The target was a carboxypeptidase regulatory-like domain-containing protein from Pirellulaceae.

Target sequence: MFLLLAVGLFAGCMGGAGDRPDTGKVTGVVTLDGSPLEGATVMFQPTEGRPSAGETDSSGKYVLMYSVDVEGAKVGQHTVTISKENQKFDGDGELTSSKETVPSKYNQKTELSEEVASGENTIDFPLTSK

Starting minibinder sequence: DEETEKVMLYVKVSKQIRILMKEAEKKPDSEEKIRAVEEYFERLLKMIKEGKSEEEVMEVVKELAKIVMN

Co-folded model of the target and the binder:
């Protein structure tokens, strides 16, 4: 419920901000071996400029943020990383994390590259664990 | 730069808020805990926009986590 409201606000933004000369809106779905990959960080690093990032929801859907208030990514070529640390809170409110579960070819040794156009971009990542 | 740091902190907090909301929904006093998660998330977003440090932001997340998990 709470997360749907936040996503709905950004998902309801129709193209206007994404049509600015410097950025395009980017959304998509991430799967690992055919299953939605929830709680992953998706980062688009442009050739020049600052990156955009988002997190995947329970259906594997992400929305990139260029800034806290601005959805999108810089127009142009990006190197992409996708990573996930499973996180849990214990009874004392302390956070614990497990190690990376996404293959290194999608993060530390990323082979992912994508082009962002002005306007709206839907870019899916069907990852495999091999 | 400062905007990159804010976005990365926003993503980190958003992920932790998602976890805490799922935990809150499981609790016997779920309505109260869900409301706390919502109120804290608004506070956390404001702190991030204002440029509060990651340490300051994570301390508030930890406070919320204690509320939700107990």

All structures here were predicted, and every binding outcome was inferred from them rather than measured.

The first mutant combined V7M and M21F, and the modelled complex seemed about as tightly bound as that of the starting design, which remained the baseline. In the binder's first helix, Val7 had rested against target Met65 and Ser67. The longer methionine kept Ser67 but exchanged Met65 for target Pro51, Ser52 and Ala53, apparently an even trade. Binder position 21 made no lasting contact with either side chain.

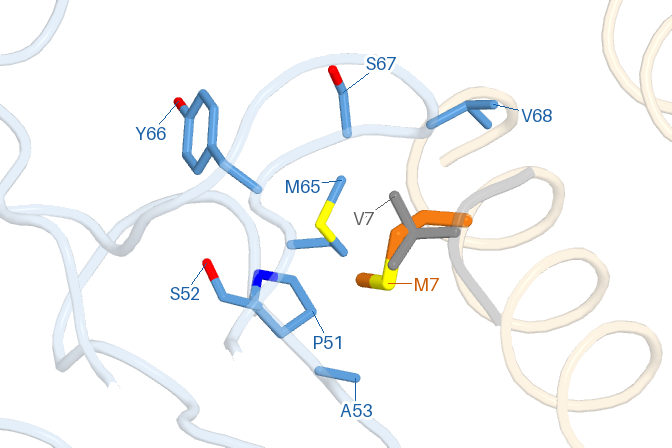
V7M is shown with the old side chain in gray, the new one in orange and target residues in blue, including Pro51, Ala53, Met65 and Ser67. Here and below, any dashes link polar atoms that lie close in one sampled model; a bond that most other predictions lack is treated as absent in the text.

The E38Y mutant was expected to bind about as tightly as the baseline. Binder Glu38, in the second helix, had no regular partner, whereas tyrosine reached target Leu4. This added hydrophobic contact lay outside the main site and brought no evident benefit, so the edit was dropped.

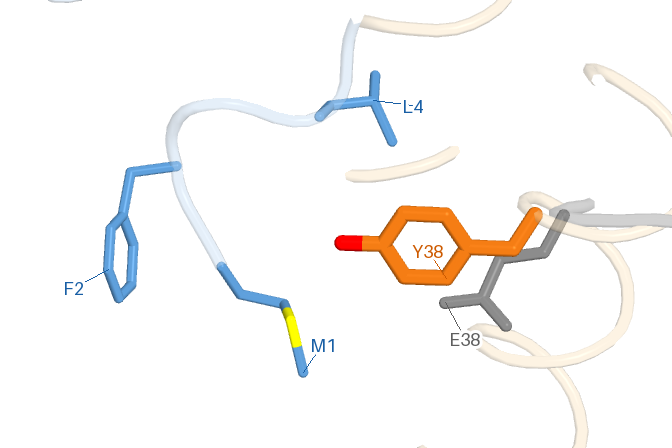
E38Y is shown with target Met1, Phe2 and Leu4.

The mutant carrying K66G and M69I was predicted to bind less avidly than the baseline. In the third helix, glycine gave up the contact between binder Lys66 and target Asp92, while isoleucine kept methionine's contact with target Phe89 but lost Asp90. Binder Val61, Ala65 and Asn70 also lost contacts along this stretch. Glycine tends to destabilize helices and may have loosened the binder's end, although neither edit was tested alone.

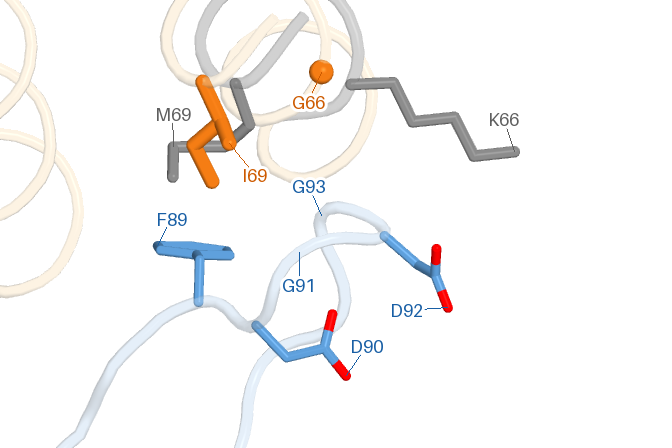
M69I and K66G are shown with the target segment from Phe89 to Gly93.

With I48M and M69K, the predicted association deteriorated sharply. Binder Ile48, in the second helix, had only grazed target Val68, while Met69 had lain against target Phe89 and Asp90. Placing a charge beside the aromatic ring might have been costly, but the mutant could not be positioned reliably, so the cause stayed uncertain.

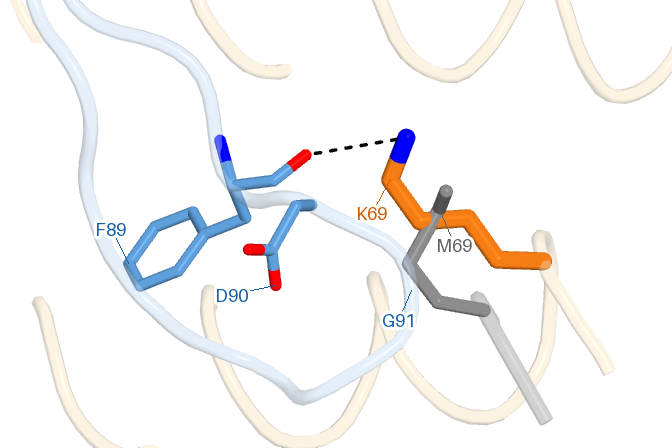
M69K is shown with target Phe89, Asp90 and Gly91.

With E25K, the computed complex seemed about as tightly bound as before. Binder Glu25, late in the first helix, had brushed target Met1, and lysine found no stable partner. Reversing a charge so peripheral to the interface appeared to matter little, and the baseline stood.

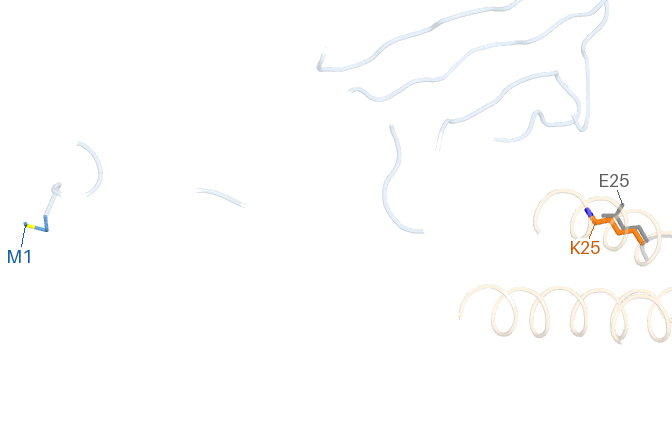
E25K is shown with target Met1.

The mutant pairing K15H with M69H was expected to bind roughly as tightly as the baseline. In the first helix, binder Lys15 had hydrogen-bonded to target Thr41, whereas His15 bonded to target Glu55 and touched Asn86. Binder His69 lost methionine's contact with target Phe89 but hydrogen-bonded to the backbone of Asp90. Histidine can both donate and accept hydrogen bonds, and these new links may have offset the losses. Neither edit was kept.

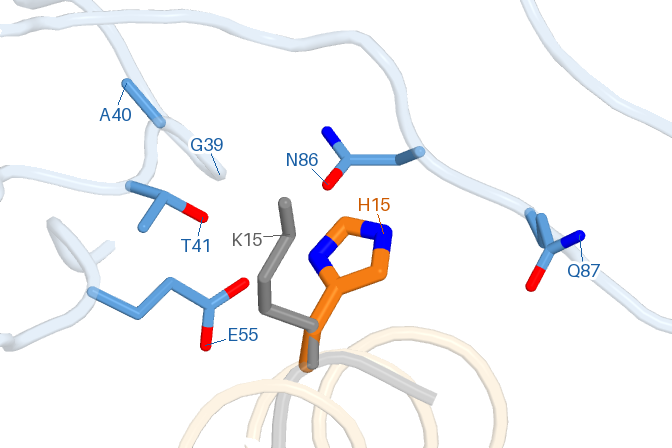
K15H is shown with target residues including Thr41, Glu55 and Asn86.

The D1E mutant was predicted to bind much as the baseline did. At the binder's amino terminus, Asp1 had only skimmed target Arg50, and glutamate made no persistent contact. The hydrogen bond from binder Ser14 to target Glu55 also disappeared, suggesting that it contributed little. The baseline was unchanged.

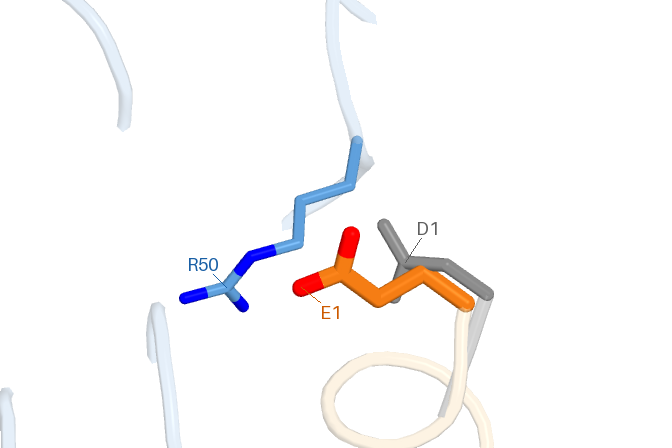
D1E is shown with target Arg50.

With K6Y and K62S, the modelled association became far weaker. Binder Lys6, in the first helix, had made only glancing contact with target Val68, but Lys62, in the third, had formed a salt bridge with target Glu94. Short, neutral serine could not supply that pairing. This was a plausible cause, but with no trustworthy arrangement of the complex, the bulky tyrosine could not be ruled out.

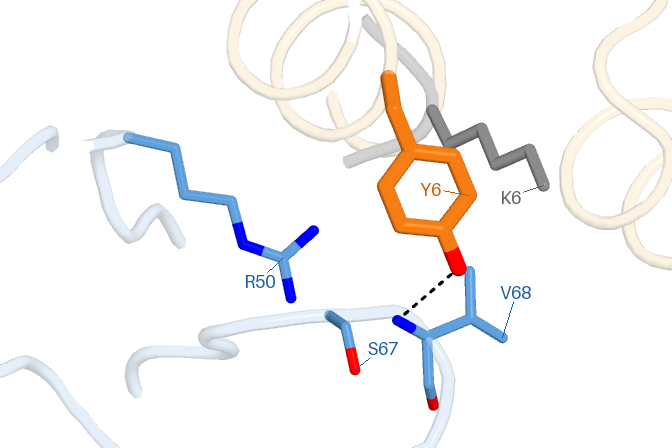
K6Y is shown with target Arg50, Ser67 and Val68.

With V11Q, the predicted complex seemed more loosely bound. Binder Val11, in the first helix, had sat against target Ala53 and Gly54, small residues that allow a helix to approach closely. Glutamine contacted target Met43 instead, the binder shifted, and its Lys15 lost the hydrogen bond to target Thr41. Because this edit came alone, it pointed to a preference for a compact, nonpolar side chain here.

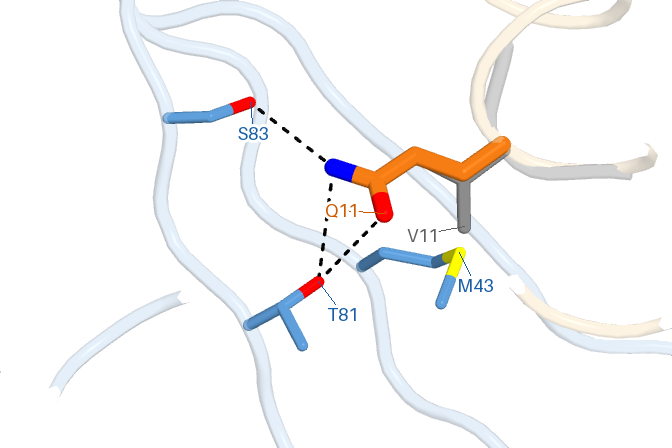
V11Q is shown with the old binder laid onto the new pose, beside target Met43, Thr81 and Ser83.

The mutant with V7Y and Y10W was expected to bind more weakly than the baseline. Binder Val7 and Tyr10, a helical turn apart, had both leaned on target Met65. Enlarging both may have crowded that surface, but the mutant's placement was too uncertain to reveal its contacts. The starting design remained the baseline.

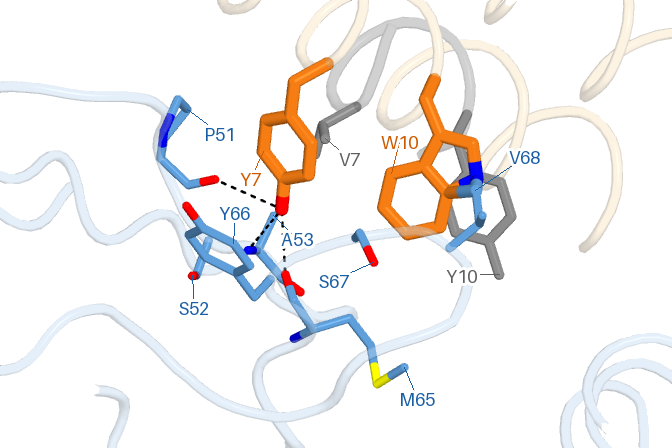
V7Y and Y10W are shown with target residues including Pro51, Met65, Ser67 and Val68.

The mutant combining Y10L and Q16L was predicted to bind more avidly than the baseline. Binder position 10 switched from target Met65 to Val68. Farther along the first helix, Gln16 had touched target Phe89, and leucine kept that contact while adding target Leu95. Both leucines thus met nonpolar partners, a likely source of the gain, though their shares could not be separated. This mutant became the baseline, and both edits were carried forward.

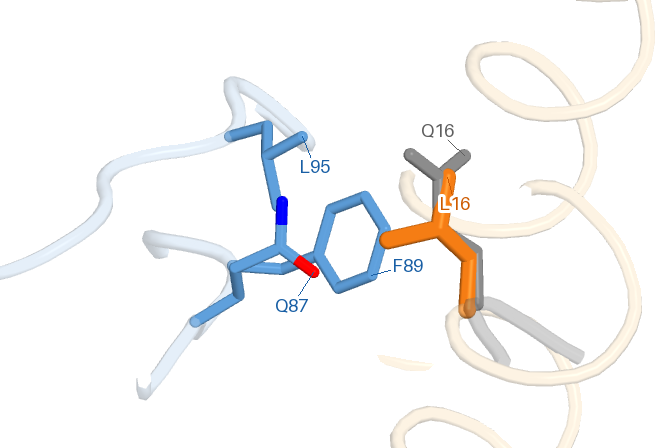
Q16L is shown with target Gln87, Phe89 and Leu95.

With E31K, the computed association seemed to hold at the level of the new baseline. Binder position 31, in the second helix, had no consistent target contact as either glutamate or lysine, which probably explained its indifference to charge. The edit was not retained.

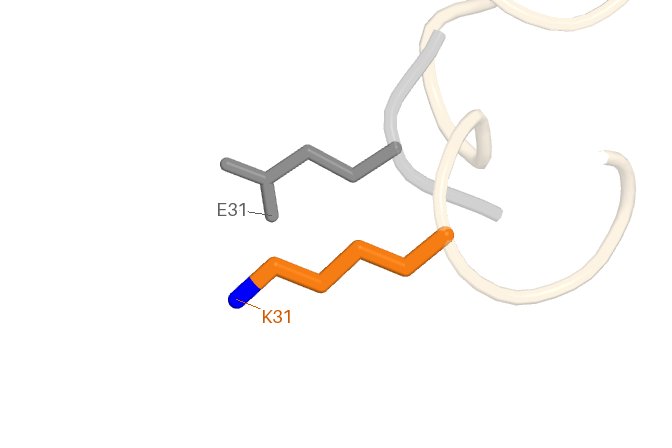
E31K is shown with no target residue close enough to draw.

With E55K, the modelled complex seemed about as tightly bound as the baseline. Neither side chain at this position in the binder's third helix engaged the target steadily. Elsewhere, binder Ile17 and Met21 picked up contacts with target Phe2, outside the main site, without apparent benefit. The baseline stayed in place.

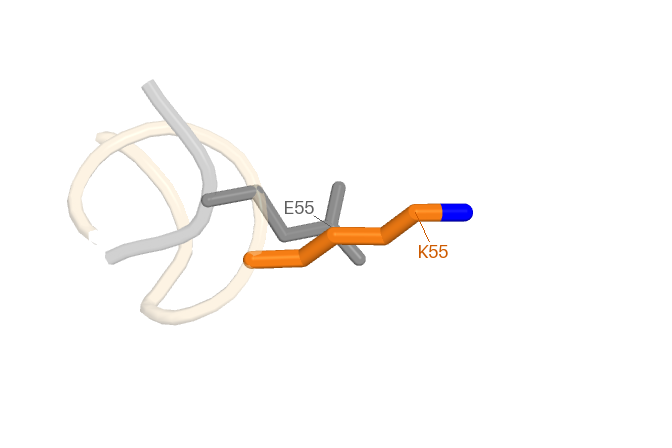
E55K is shown without any target residue in drawing range.

The E3D mutant was expected to bind more weakly than the baseline. There, binder Glu3, at the start of the first helix, lay against target Arg50 and Ser67 and hydrogen-bonded to the backbone of Val68. Aspartate, one methylene shorter, formed a salt bridge with Arg50 but lost the other two partners. Reach therefore appeared to be worth more than the new charge pair, and glutamate stayed.

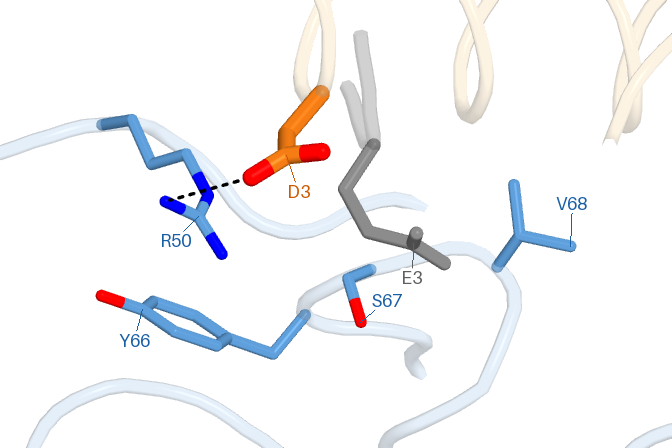
E3D is shown with target Arg50, Tyr66, Ser67 and Val68.

The I67K mutant was predicted to bind about as well as the baseline. Binder position 67, in the third helix, made no sustained target contact before or after the edit. Even a change from hydrophobic to charged seemed tolerable there, but it was not carried forward.

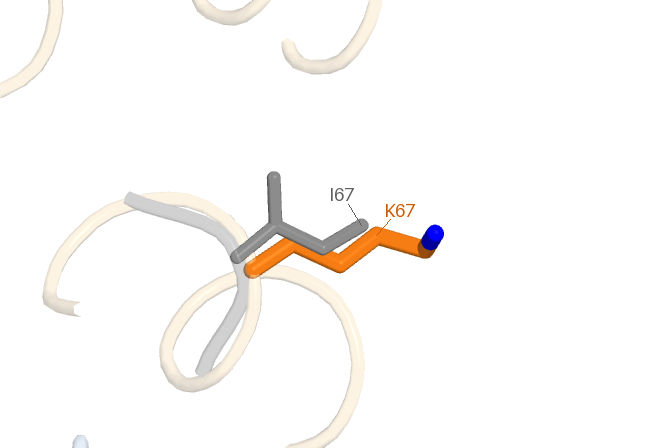
I67K is shown with no target residue near enough to appear.

With L10F and K62R, the predicted association deteriorated. Binder Phe10 kept leucine's contact with target Val68 and added Met65. Binder Arg62, although still positive, lost lysine's salt bridge and only brushed target Gly93 and Glu94, while binder Ser14 lost contact with target Glu55. The broken bridge may have outweighed the extra packing, or the ring may have fitted less well than leucine. Both edits were discarded.

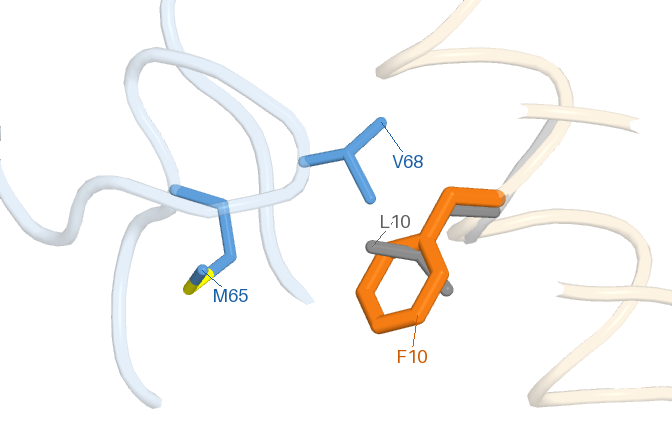
L10F is shown with target Met65 and Val68.

With S14K, the modelled complex seemed far more tightly bound. Midway along the binder's first helix, both serine and lysine rested against target Glu55, so the contacts alone did not explain the size of the gain. A long, positive side chain near that acidic residue plausibly improved the electrostatic match, although no salt bridge from Lys14 was seen. The edit was kept.

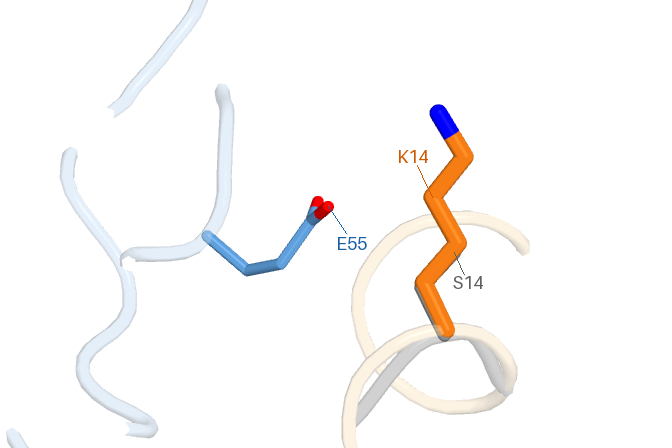
S14K is shown with target Glu55.

The best design overall carried Y10L, S14K and Q16L, and was predicted to bind far more tightly than the starting design.

Final sequence: DEETEKVMLLVKVKKLIRILMKEAEKKPDSEEKIRAVEEYFERLLKMIKEGKSEEEVMEVVKELAKIVMN

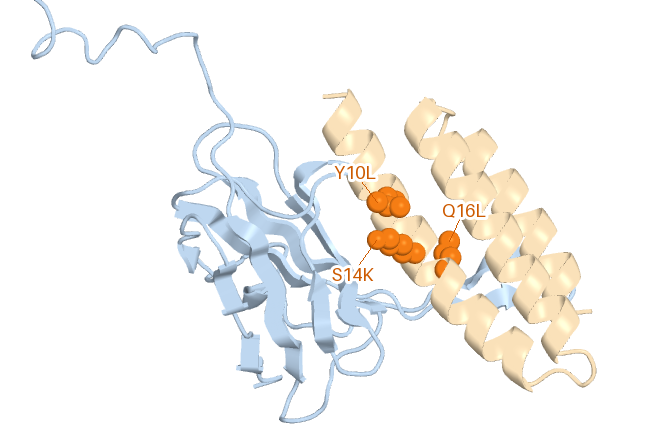
The whole final complex is shown with the target in pale blue, the binder in pale orange and the side chains changed by Y10L, S14K and Q16L as orange spheres.

The predictions favored a binder whose first helix carried most of the interface and matched nonpolar surfaces with aliphatic side chains. That meant compact Val11 over target Ala53 and Gly54, Leu10 beside target Val68, and Leu16 against target Phe89 and Leu95. Binder Ile19, Leu20, Val61, Ala65 and Met69 completed the hydrophobic cluster around that phenylalanine.

They also favored positive side chains opposite the target's acidic residues, most clearly binder Lys14 near target Glu55. Binder Arg18, Lys22, Lys49 and Lys62 formed salt bridges with target Glu55, Glu38, Asp69 and Glu94, respectively. At binder position 3, the preference was for glutamate, long enough to reach the target backbone.

The binder edits to avoid, by these predictions, were shortening Glu3 to aspartate and replacing Val11 with the larger, polar glutamine. Paired edits gave less specific warnings against replacing Lys62, enlarging positions 7 and 10 together, and placing glycine at 66 or isoleucine or lysine at 69. Charge changes away from the interface and extra contacts with the target's amino terminus offered no predicted advantage.